# Editing an antibody Fv against azurin iso-2

The target is azurin iso-2 from Methylomonas sp.

Target sequence (residues named without a prefix): ASCETTVTSGDTMTYSTRSISVPASCAEFTVNFEHKGHMPKTGMGHNWVLAKSADVGDVAKEGAHAGADNNFVTPGDKRVIAFTPIIGGGEKTSVKFKVSALSKDEAYTYFCSYPGHFSMMRGTLKLEE

Starting Fv (heavy chain H: and light chain L:, each numbered sequentially): VH: QVQLVQSGAEVKKPGSSVKVSCKASGYTFIYYPVSWVRQAPGQGLEYLGIIFPVHGYTNYNEKFKGRVTITADKSTSTAYMELSSLRSEDTAVYYCARVSLAYDPDSSGIDVWGQGTMVTVSS VL: DVVMTQSPLSLPVTLGQPASISCRSSQSLLDFDGNTLLYWFQQRPGQSPRRLIYKVSNRASGVPDRFSGSGSGTDFTLKISRVEAEDVGVYYCMQMLQLPWTFGQGTKLEIK

Computed backbone of the complex, before any changes:
Amino acid sequence: ASCETTVTSGDTMTYSTRSISVPASCAEFTVNFEHKGHMPKTGMGHNWVLAKSADVGDVAKEGAHAGADNNFVTPGDKRVIAFTPIIGGGEKTSVKFKVSALSKDEAYTYFCSYPGHFSMMRGTLKLEE
Amino acid sequence: QVQLVQSGAEVKKPGSSVKVSCKASGYTFIYYPVSWVRQAPGQGLEYLGIIFPVHGYTNYNEKFKGRVTITADKSTSTAYMELSSLRSEDTAVYYCARVSLAYDPDSSGIDVWGQGTMVTVSS
Amino acid sequence: DVVMTQSPLSLPVTLGQPASISCRSSQSLLDFDGNTLLYWFQQRPGQSPRRLIYKVSNRASGVPDRFSGSGSGTDFTLKISRVEAEDVGVYYCMQMLQLPWTFGQGTKLEIK
Repeated sequence: ASCETTVTSGDTMTYSTRSISVPASCAEFTVNFEHKGHMPKTGMGHNWVLAKSADVGDVAKEGAHAGADNNFVTPGDKRVIAFTPIIGGGEKTSVKFKVSALSKDEAYTYFCSYPGHFSMMRGTLKLEE
Repeated sequence: QVQLVQSGAEVKKPGSSVKVSCKASGYTFIYYPVSWVRQAPGQGLEYLGIIFPVHGYTNYNEKFKGRVTITADKSTSTAYMELSSLRSEDTAVYYCARVSLAYDPDSSGIDVWGQGTMVTVSS
Repeated sequence: DVVMTQSPLSLPVTLGQPASISCRSSQSLLDFDGNTLLYWFQQRPGQSPRRLIYKVSNRASGVPDRFSGSGSGTDFTLKISRVEAEDVGVYYCMQMLQLPWTFGQGTKLEIK
């Protein structure tokens, strides 16, 4: 279905895609996130965190201080639209969010908040239609 | 100006241990794993192990399991490699190396090497 | 473990002539994202290794364009179009697909 997508990662700081389009016709959108690598989450852990593009730098910086037990996402951060837990090689997770949280006139970025990954491990998300 | 500066050469007796330091500068230490690679005289390169400083996760080449310990001190931006139960065949130059796992034309793979530390094991 | 095999192990070359070094892996180095995780390093006499080529064919910063890498799957090649005196040293291929990372045995390039 077009109301969900699968994003994969591995033992490098990369996602399988650099962009995601969310149809405006979806009430909710699901991101299935997979780690196809072999390293554990304590070595090459990844998550999928969504925020407005303007907020991502601060979200990532503050999330690094939130620590591993909080998946490097500050608890209660209202700038975070959706996030997955940190996963390691061979693991899978998913997150669902309401499409009403998105605006066609706003830029969104998804990224990995694991310390050191943010600057290179990111992509764009936009609401279509 | 990314640099990895290693401790000086060591001469050790069989059965003893050696600990080599690797001081990082010019970048955010916890963002990059540090790997250790050795080279016996006239021989090729051999992976020893790696540390991911955020959590201290390590992976070791099974050939050295039980004899190699890799650690990191985040407060001093320094990685350490300790090799125990030394044998004459452990005589080698030991390198630390910064690893980039990012998908980026200029920052993939082992991108910075230390100057090397000669460890000589002789009776 | 992924075994990396280089040939030749010794490569005498006349100055100004091309050189070619082969590297074979015991399994494909293709990652799930389409990247092939094969790297080349140069070690000049008395120096630490330095990165030469990353991900098969990408020259690292500061590497002259006379160096090129190619290959796919399990077979890879490093070429020097015109060998210069400064190219003397040992060349290593390395895989980073899975731990432990492994190197080829090295190819010693010399000017004859």

Every structure and outcome here comes from computation rather than laboratory measurement.

## 1. H:H55→F/H:A102→V

When you put H:H55→F/H:A102→V into the binder, predicted affinity rises sharply. The starting Fv cannot be placed reliably on the target, so there are no old contacts to compare. Now H:F55 rests against T42, A68, F72 and Y114, while H:V102 meets M13 and M120. Both add nonpolar surface, which plausibly suits these patches, but neither can be credited alone. This design becomes the parent, the one that further edits build on and are compared with.

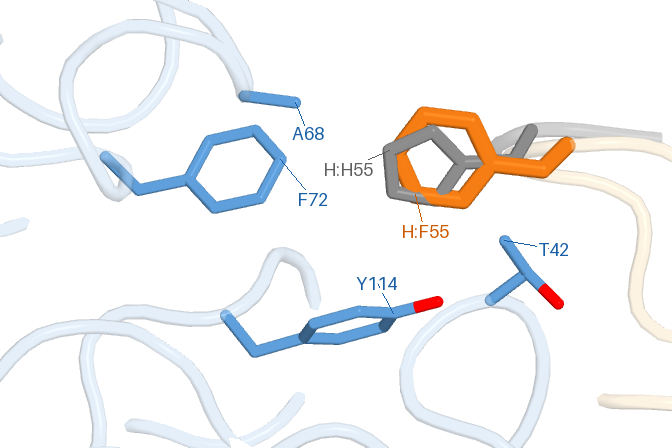
H:H55→F beside T42, A68, F72 and Y114, with the old side chain gray, the new one orange and target residues blue. In every panel, a dashed line is a polar contact in that particular model; the text follows the consensus of the predictions, so the two can differ.

## 2. H:F52→N

H:F52→N greatly weakens predicted binding. In the parent, this CDR-H2 ring lies against M39 and G43; with asparagine, the Fv has no reliable placement. A small polar amide is probably a poor substitute for a flat ring covering methionine and glycine. The parent keeps H:F52.

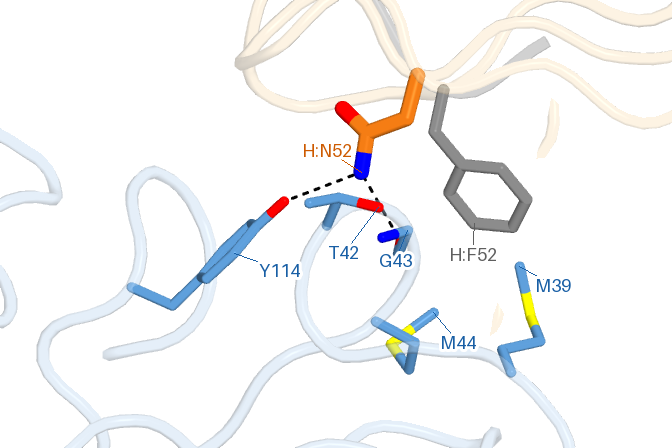
H:F52→N near target M39, G43 and M44.

## 3. H:F55→E

Under H:F55→E, modelled affinity goes up. Glutamate gives up the ring's contacts with A68 and F72, stays against T42 and Y114, and adds a hydrogen bond to Y114. A carboxylate is a good acceptor for a tyrosine hydroxyl, and that pairing seems worth more here than broader nonpolar coverage. The edit is carried forward.

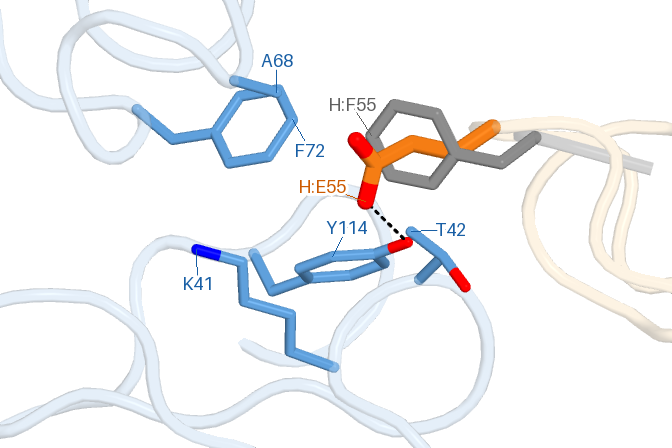
H:F55→E among target T42, A68, F72 and Y114.

## 4. H:F52→Y/L:D31→Q

If H:F52→Y/L:D31→Q is tested, it is predicted to come out far behind the parent. Locally, little changes: H:Y52 still meets M39 and G43, and L:Q31 grazes T12 as aspartate does. Elsewhere, H:Y57 gains M39, but H:E55 stops packing against Y114, H:Y103 leaves T14, and H:L101 loses its backbone hydrogen bond with M13. The added hydroxyl may shift the heavy chain's seating, although the light-chain edit could also contribute. Neither is kept.

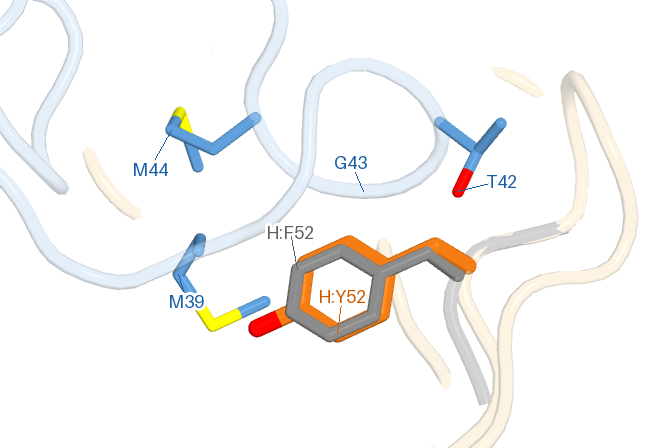
H:F52→Y beside target M39, G43 and M44.

## 5. H:L101→F

Comparing H:L101→F with the parent gives the variant a slight advantage in predicted binding. This CDR-H3 residue keeps its backbone-to-backbone hydrogen bond with M13 and its contact with M44, and now also reaches M39. Flexible methionine side chains fit well around aromatic rings, which may account for the small gain. This design is the new parent.

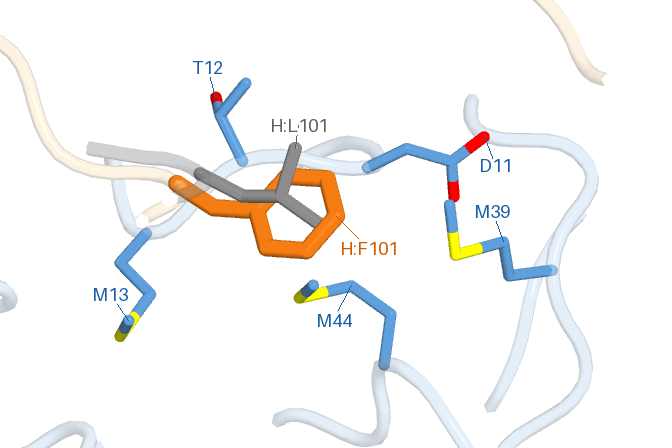
H:L101→F among target M13, M39 and M44.

## 6. H:Y31→F

The H:Y31→F variant, set against the parent, is predicted to be a roughly equivalent binder. Either ring at this CDR-H1 position lies on P115 and G116, suggesting that the hydroxyl contributes little. The parent is unchanged.

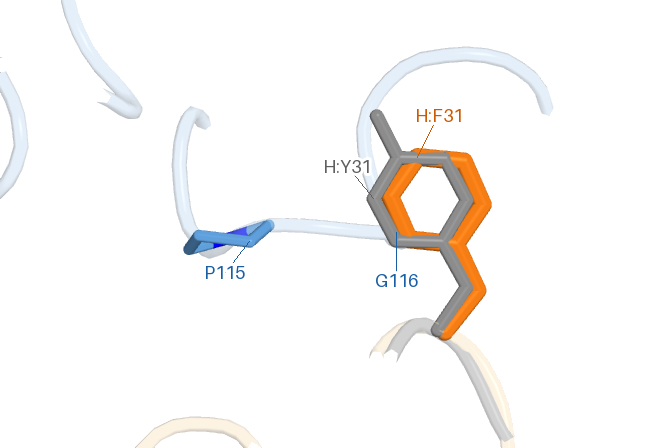
H:Y31→F against target P115 and G116.

## 7. H:Y31→F/H:Y103→S

When you put H:Y31→F/H:Y103→S into the binder, computed affinity falls. H:F31 holds the same contacts with P115 and G116. In CDR-H3, however, a tyrosine resting on T12 and T14 becomes a serine that only skims T14 and R18. New contacts appear between H:F101 and T12, H:D104 and M120, and L:F32 and T14, without making up the difference. Because H:Y31→F alone is neutral, losing the H:Y103 ring is the likelier cause in this parent. The pair is set aside.

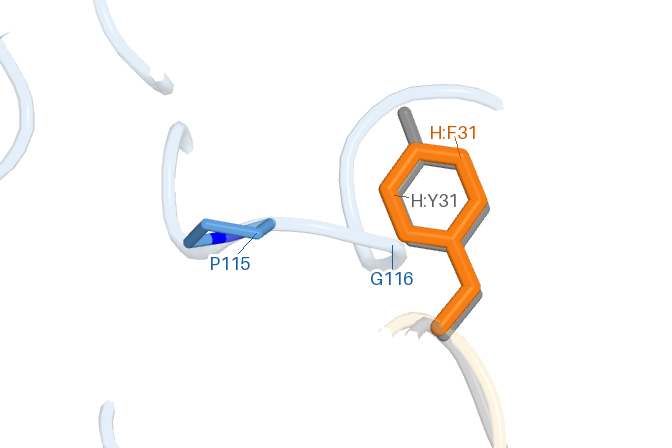
The H:Y31→F edit of this pair, with target P115 and G116.

## 8. H:Y31→F/L:D31→H/L:F32→Y/L:L97→Q

H:Y31→F/L:D31→H/L:F32→Y/L:L97→Q has essentially no effect on predicted binding. H:F31 stays on P115 and G116, L:H31 picks up D11, and neither L:L97 nor L:Q97 engages the target consistently. L:Y32 retains S9, G10 and K36, adds T8, and hydrogen-bonds to G10 and T14, while H:Y103 gains a bond to T12.

Extra hydrogen bonds need not help, since polar groups must give up bonds to water to form them. That may apply here, or the edits may offset one another. The parent stays.

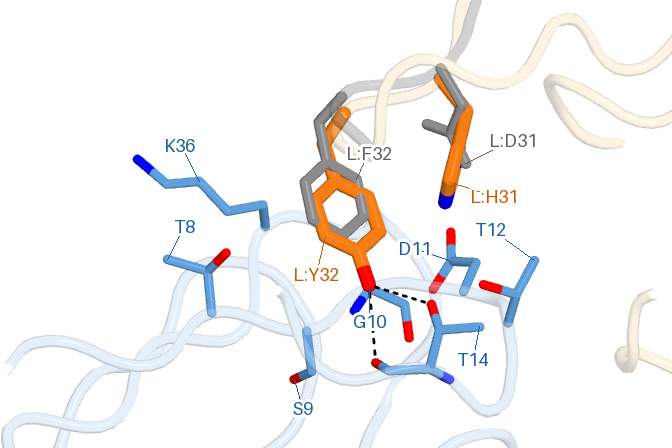
L:F32→Y and L:D31→H near target T8, S9, G10, D11, T14 and K36.

## 9. H:Y31→F/H:V102→G/H:Y103→S/L:W101→Y

Under H:Y31→F/H:V102→G/H:Y103→S/L:W101→Y, predicted affinity goes up. H:V102's packing with M13 and M120 disappears, as does H:Y103's with T12 and T14; both small replacements merely brush M120. H:F31 keeps P115 and G116, and L:Y101 just reaches M39, where tryptophan has no lasting contact. Meanwhile H:F101 trades M39 for T12, and L:F32 gains S16.

These contacts do not readily explain the gain. Design 7 shares the parent and two of the edits, so the reversal traces to H:V102→G, L:W101→Y or both in this combination, perhaps by letting CDR-H3 settle differently. All four edits enter the new parent.

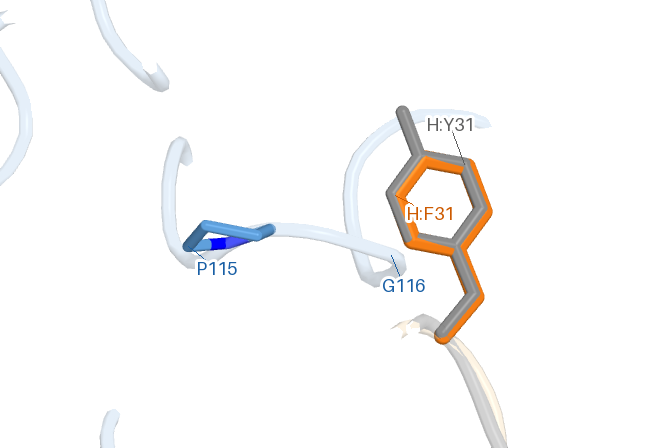
The H:Y31→F edit of this design, with target P115 and G116.

## 10. H:E55→M

If H:E55→M is tested, it is expected to come out slightly behind the parent. Methionine keeps T42 and Y114 and adds A68 and F72, but loses the hydrogen bond to Y114. Elsewhere, H:F101 regains M39 and H:S103 bonds to R18 and the M120 backbone, while L:F32 leaves T8 and S16 and L:D33 loses its bond to T14. As in design 3, a polar partner for Y114 appears preferable to wider packing. Glutamate stays.

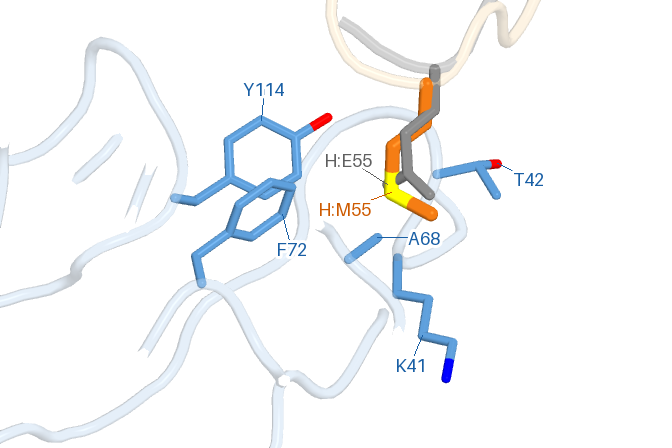
H:E55→M among target T42, A68, F72 and Y114.

## 11. H:V54→M/H:E55→M/H:S103→N/L:F32→L

Comparing H:V54→M/H:E55→M/H:S103→N/L:F32→L with the parent gives the parent a slight edge in modelled binding. H:M54 adds F72 to valine's Y114 and P115, and H:M55 gains A68 but lacks the Y114 hydrogen bond. H:N103 grazes R18 instead of M120. L:L32 keeps S9 and S16, exchanging T8 and G10 for T14.

Nearby, H:F52 gains M44, H:Y57 gains M39, and L:D31 bonds to T12 as L:D33 releases T14. The outcome resembles H:E55→M alone, so the other edits seem to have little net effect. None is retained.

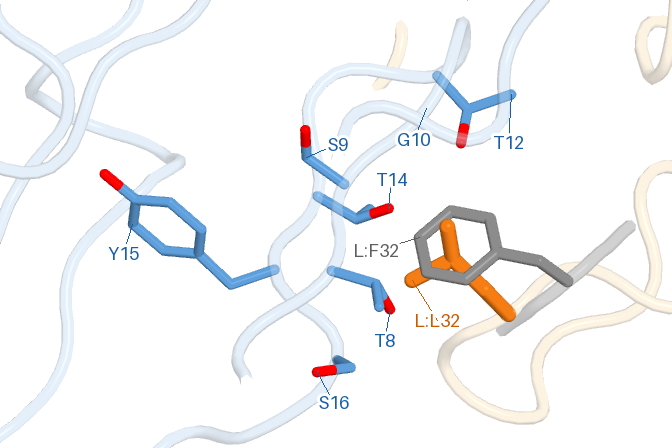
L:F32→L near target T8, S9, G10, T14 and S16.

## 12. H:F101→Y/H:S103→M

The H:F101→Y/H:S103→M variant is predicted to bind about as well as the parent. H:Y101 keeps M13 and M44 and swaps T12 for M39. H:M103 settles against T14 and M120, where serine only brushes M120. Any benefit may be cancelled in the light chain, as L:F32 leaves T8 and S16 and the bond from L:D33 to T14 disappears. The parent stands.

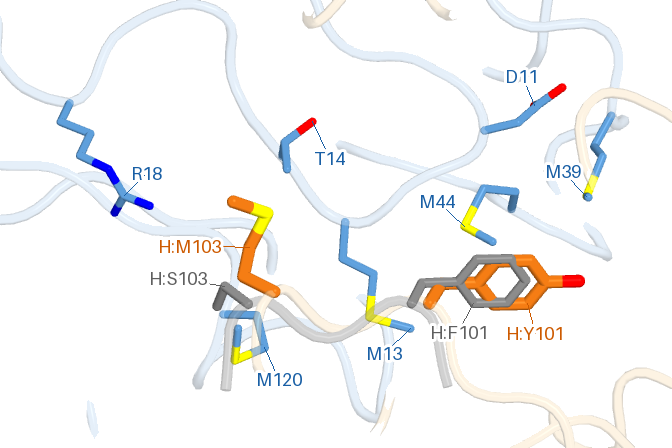
H:F101→Y and H:S103→M with target M13, T14, M39, M44 and M120.

## 13. H:F31→L/H:F52→Y/H:S103→L/H:D104→N

When you put H:F31→L/H:F52→Y/H:S103→L/H:D104→N into the binder, predicted affinity falls steeply. H:L31 retains P115 and G116, and H:Y52 retains M39 and G43. In place of glancing contacts with M120, H:L103 spreads across M13, T14, M120 and M121, and H:N104 presses on M120. Yet H:V54 and H:E55 both lose Y114, hydrogen bond included, while H:Y57 gains M39.

Design 4 shows a similar shift and also contains H:F52→Y. That makes the hydroxyl the leading suspect, though neither design isolates it. These edits are dropped.

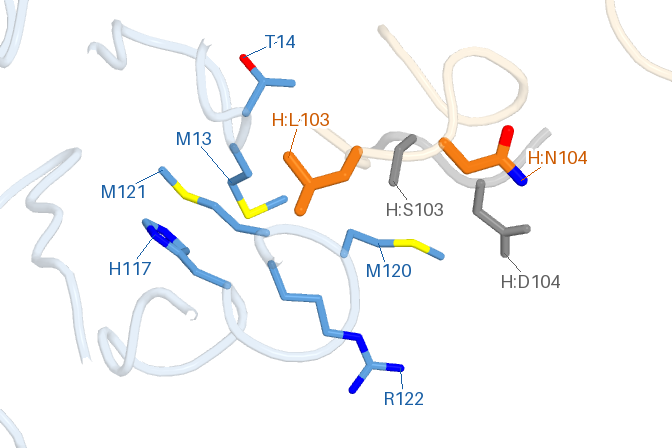
H:S103→L and H:D104→N near target M13, T14, M120 and M121.

## 14. H:V54→F

H:V54→F weakens computed binding. Phenylalanine keeps valine's contacts with Y114 and P115 and adds F72, so the contacts alone do not explain the loss. A rigid ring may be harder to accommodate than compact valine or the flexible methionine of design 11. Valine remains.

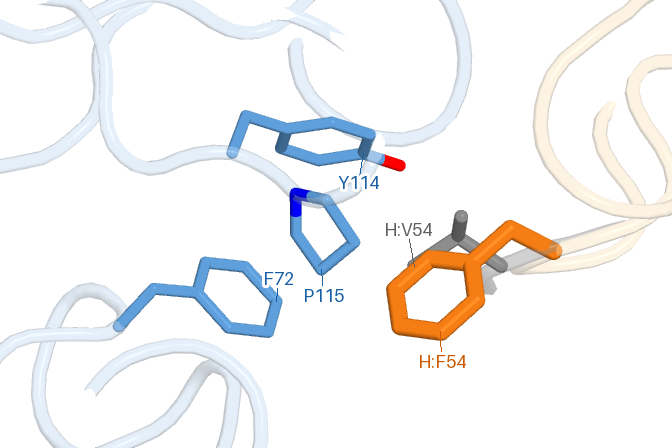
H:V54→F beside target F72, Y114 and P115.

## 15. L:D31→Q/L:F32→Q

Under L:D31→Q/L:F32→Q, expected affinity goes down. L:Q31 turns a faint contact with T12 into packing and a hydrogen bond. L:Q32 bonds to the S9 backbone and meets K36, but no longer covers T8, S9, G10 and S16 as the ring does. Two flexible amides in CDR-L1 may cost more to immobilize and strip of water than their bonds repay. Their effects cannot be separated, and neither is kept.

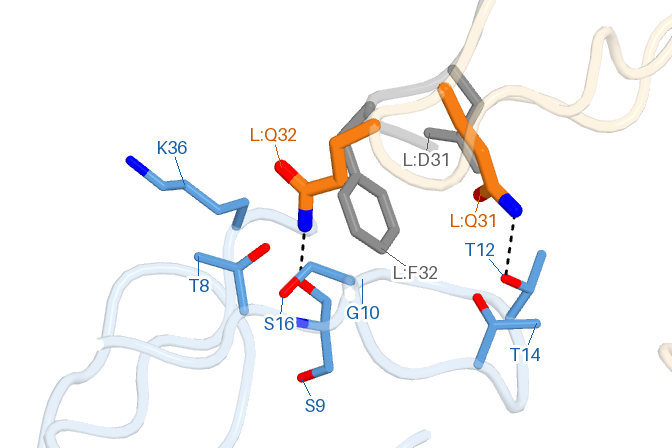
L:F32→Q and L:D31→Q near target S9, T12, S16 and K36.

## 16. L:F32→S

If L:F32→S is tested, it is predicted to come out about level with the parent. The ring's packing with T8, S9, G10 and S16 gives way to light contact with S9, G10 and K36. In possible compensation, L:D31 and L:D33 hydrogen-bond to T12, and H:F101 regains M39. Simply losing the ring is therefore unlikely to explain design 15. The parent is retained.

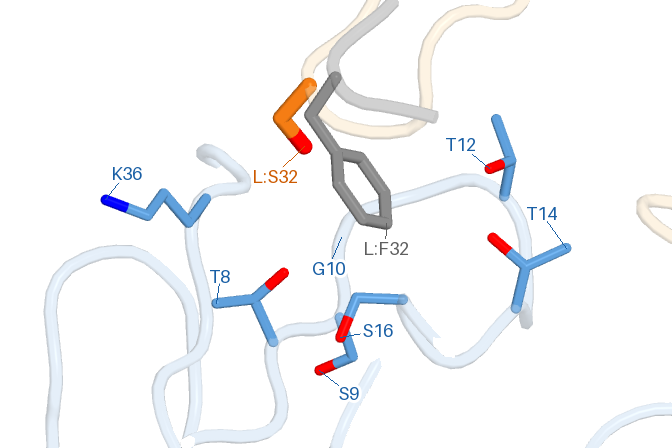
L:F32→S with target T8, S9, G10, S16 and K36.

## 17. H:E55→R

Between H:E55→R and the parent, the advantage in predicted binding goes to the parent. Arginine lies along T42, A68 and Y114 without glutamate's hydrogen bond. H:S103 gains T14 and bonds to the backbones of M13 and M120, while L:F32 loses T8 and S16. Replacing an acceptor with a long, positively charged donor probably suits Y114 less well. The edit is not adopted.

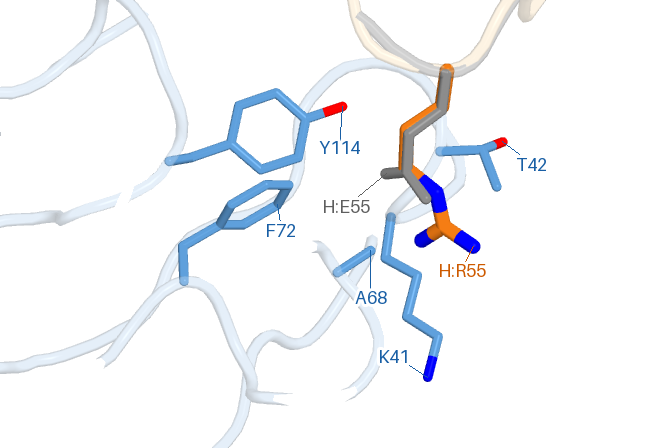
H:E55→R among target K41, T42, A68 and Y114.

## 18. H:S103→P

The H:S103→P variant, set against the parent, is modelled as a roughly equivalent binder. Proline sits against M120, which serine scarcely reaches. The loop seems to tolerate the stiffer backbone without profiting from the added contact, and serine stays.

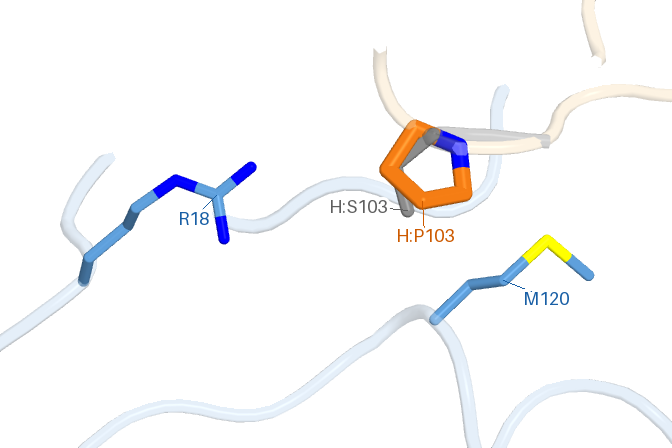
H:S103→P near target R18 and M120.

## The best design and what the target wants

Design 9 is the best overall, with far better predicted binding than the start and a confidently modelled interface. Relative to the start, it carries H:Y31→F/H:H55→E/H:L101→F/H:A102→G/H:Y103→S/L:W101→Y.

Its sequence: VH: QVQLVQSGAEVKKPGSSVKVSCKASGYTFIFYPVSWVRQAPGQGLEYLGIIFPVEGYTNYNEKFKGRVTITADKSTSTAYMELSSLRSEDTAVYYCARVSFGSDPDSSGIDVWGQGTMVTVSS VL: DVVMTQSPLSLPVTLGQPASISCRSSQSLLDFDGNTLLYWFQQRPGQSPRRLIYKVSNRASGVPDRFSGSGSGTDFTLKISRVEAEDVGVYYCMQMLQLPYTFGQGTKLEIK

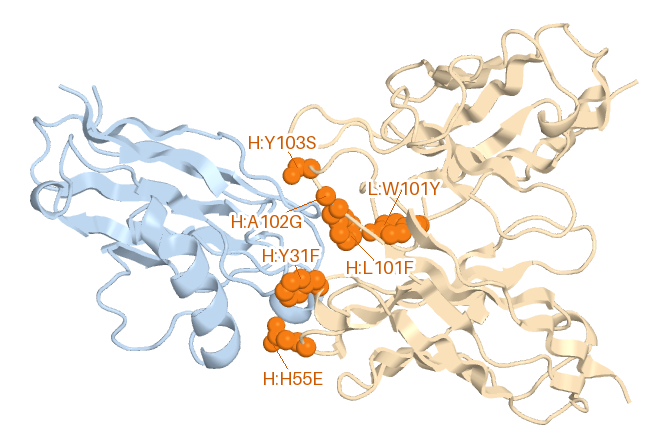
The final complex, with the target pale blue, the binder pale orange and side chains that differ from the start as orange spheres.

The predictions favor nonpolar cover for the target's methionine-rich loops. H:F52 lies on M39 and G43, and H:F101 on T12, M13 and M44, where a ring does slightly better than leucine. Two unedited residues extend this surface: H:Y57 on P40, T42 and G43, and L:L99 on M39.

Around Y114, P115 and G116, they favor compact H:V54 and the hydrogen-bond acceptor H:E55, and accept either phenylalanine or tyrosine at H:31. Small residues at H:102 and H:103 are favored in the combination that includes L:Y101, although H:Y103→S does worse without those two partner edits. At the polar edge, L:F32 covers T8, S9, G10 and S16 and L:D33 bonds to T14, but serine serves about as well at L:32.

The predictions argue against asparagine and probably tyrosine at H:52, phenylalanine at H:54, arginine at H:55, and paired glutamines at L:31 and L:32. Overall, they favor preserving the fit around M39 and Y114 over collecting extra contacts at the margins.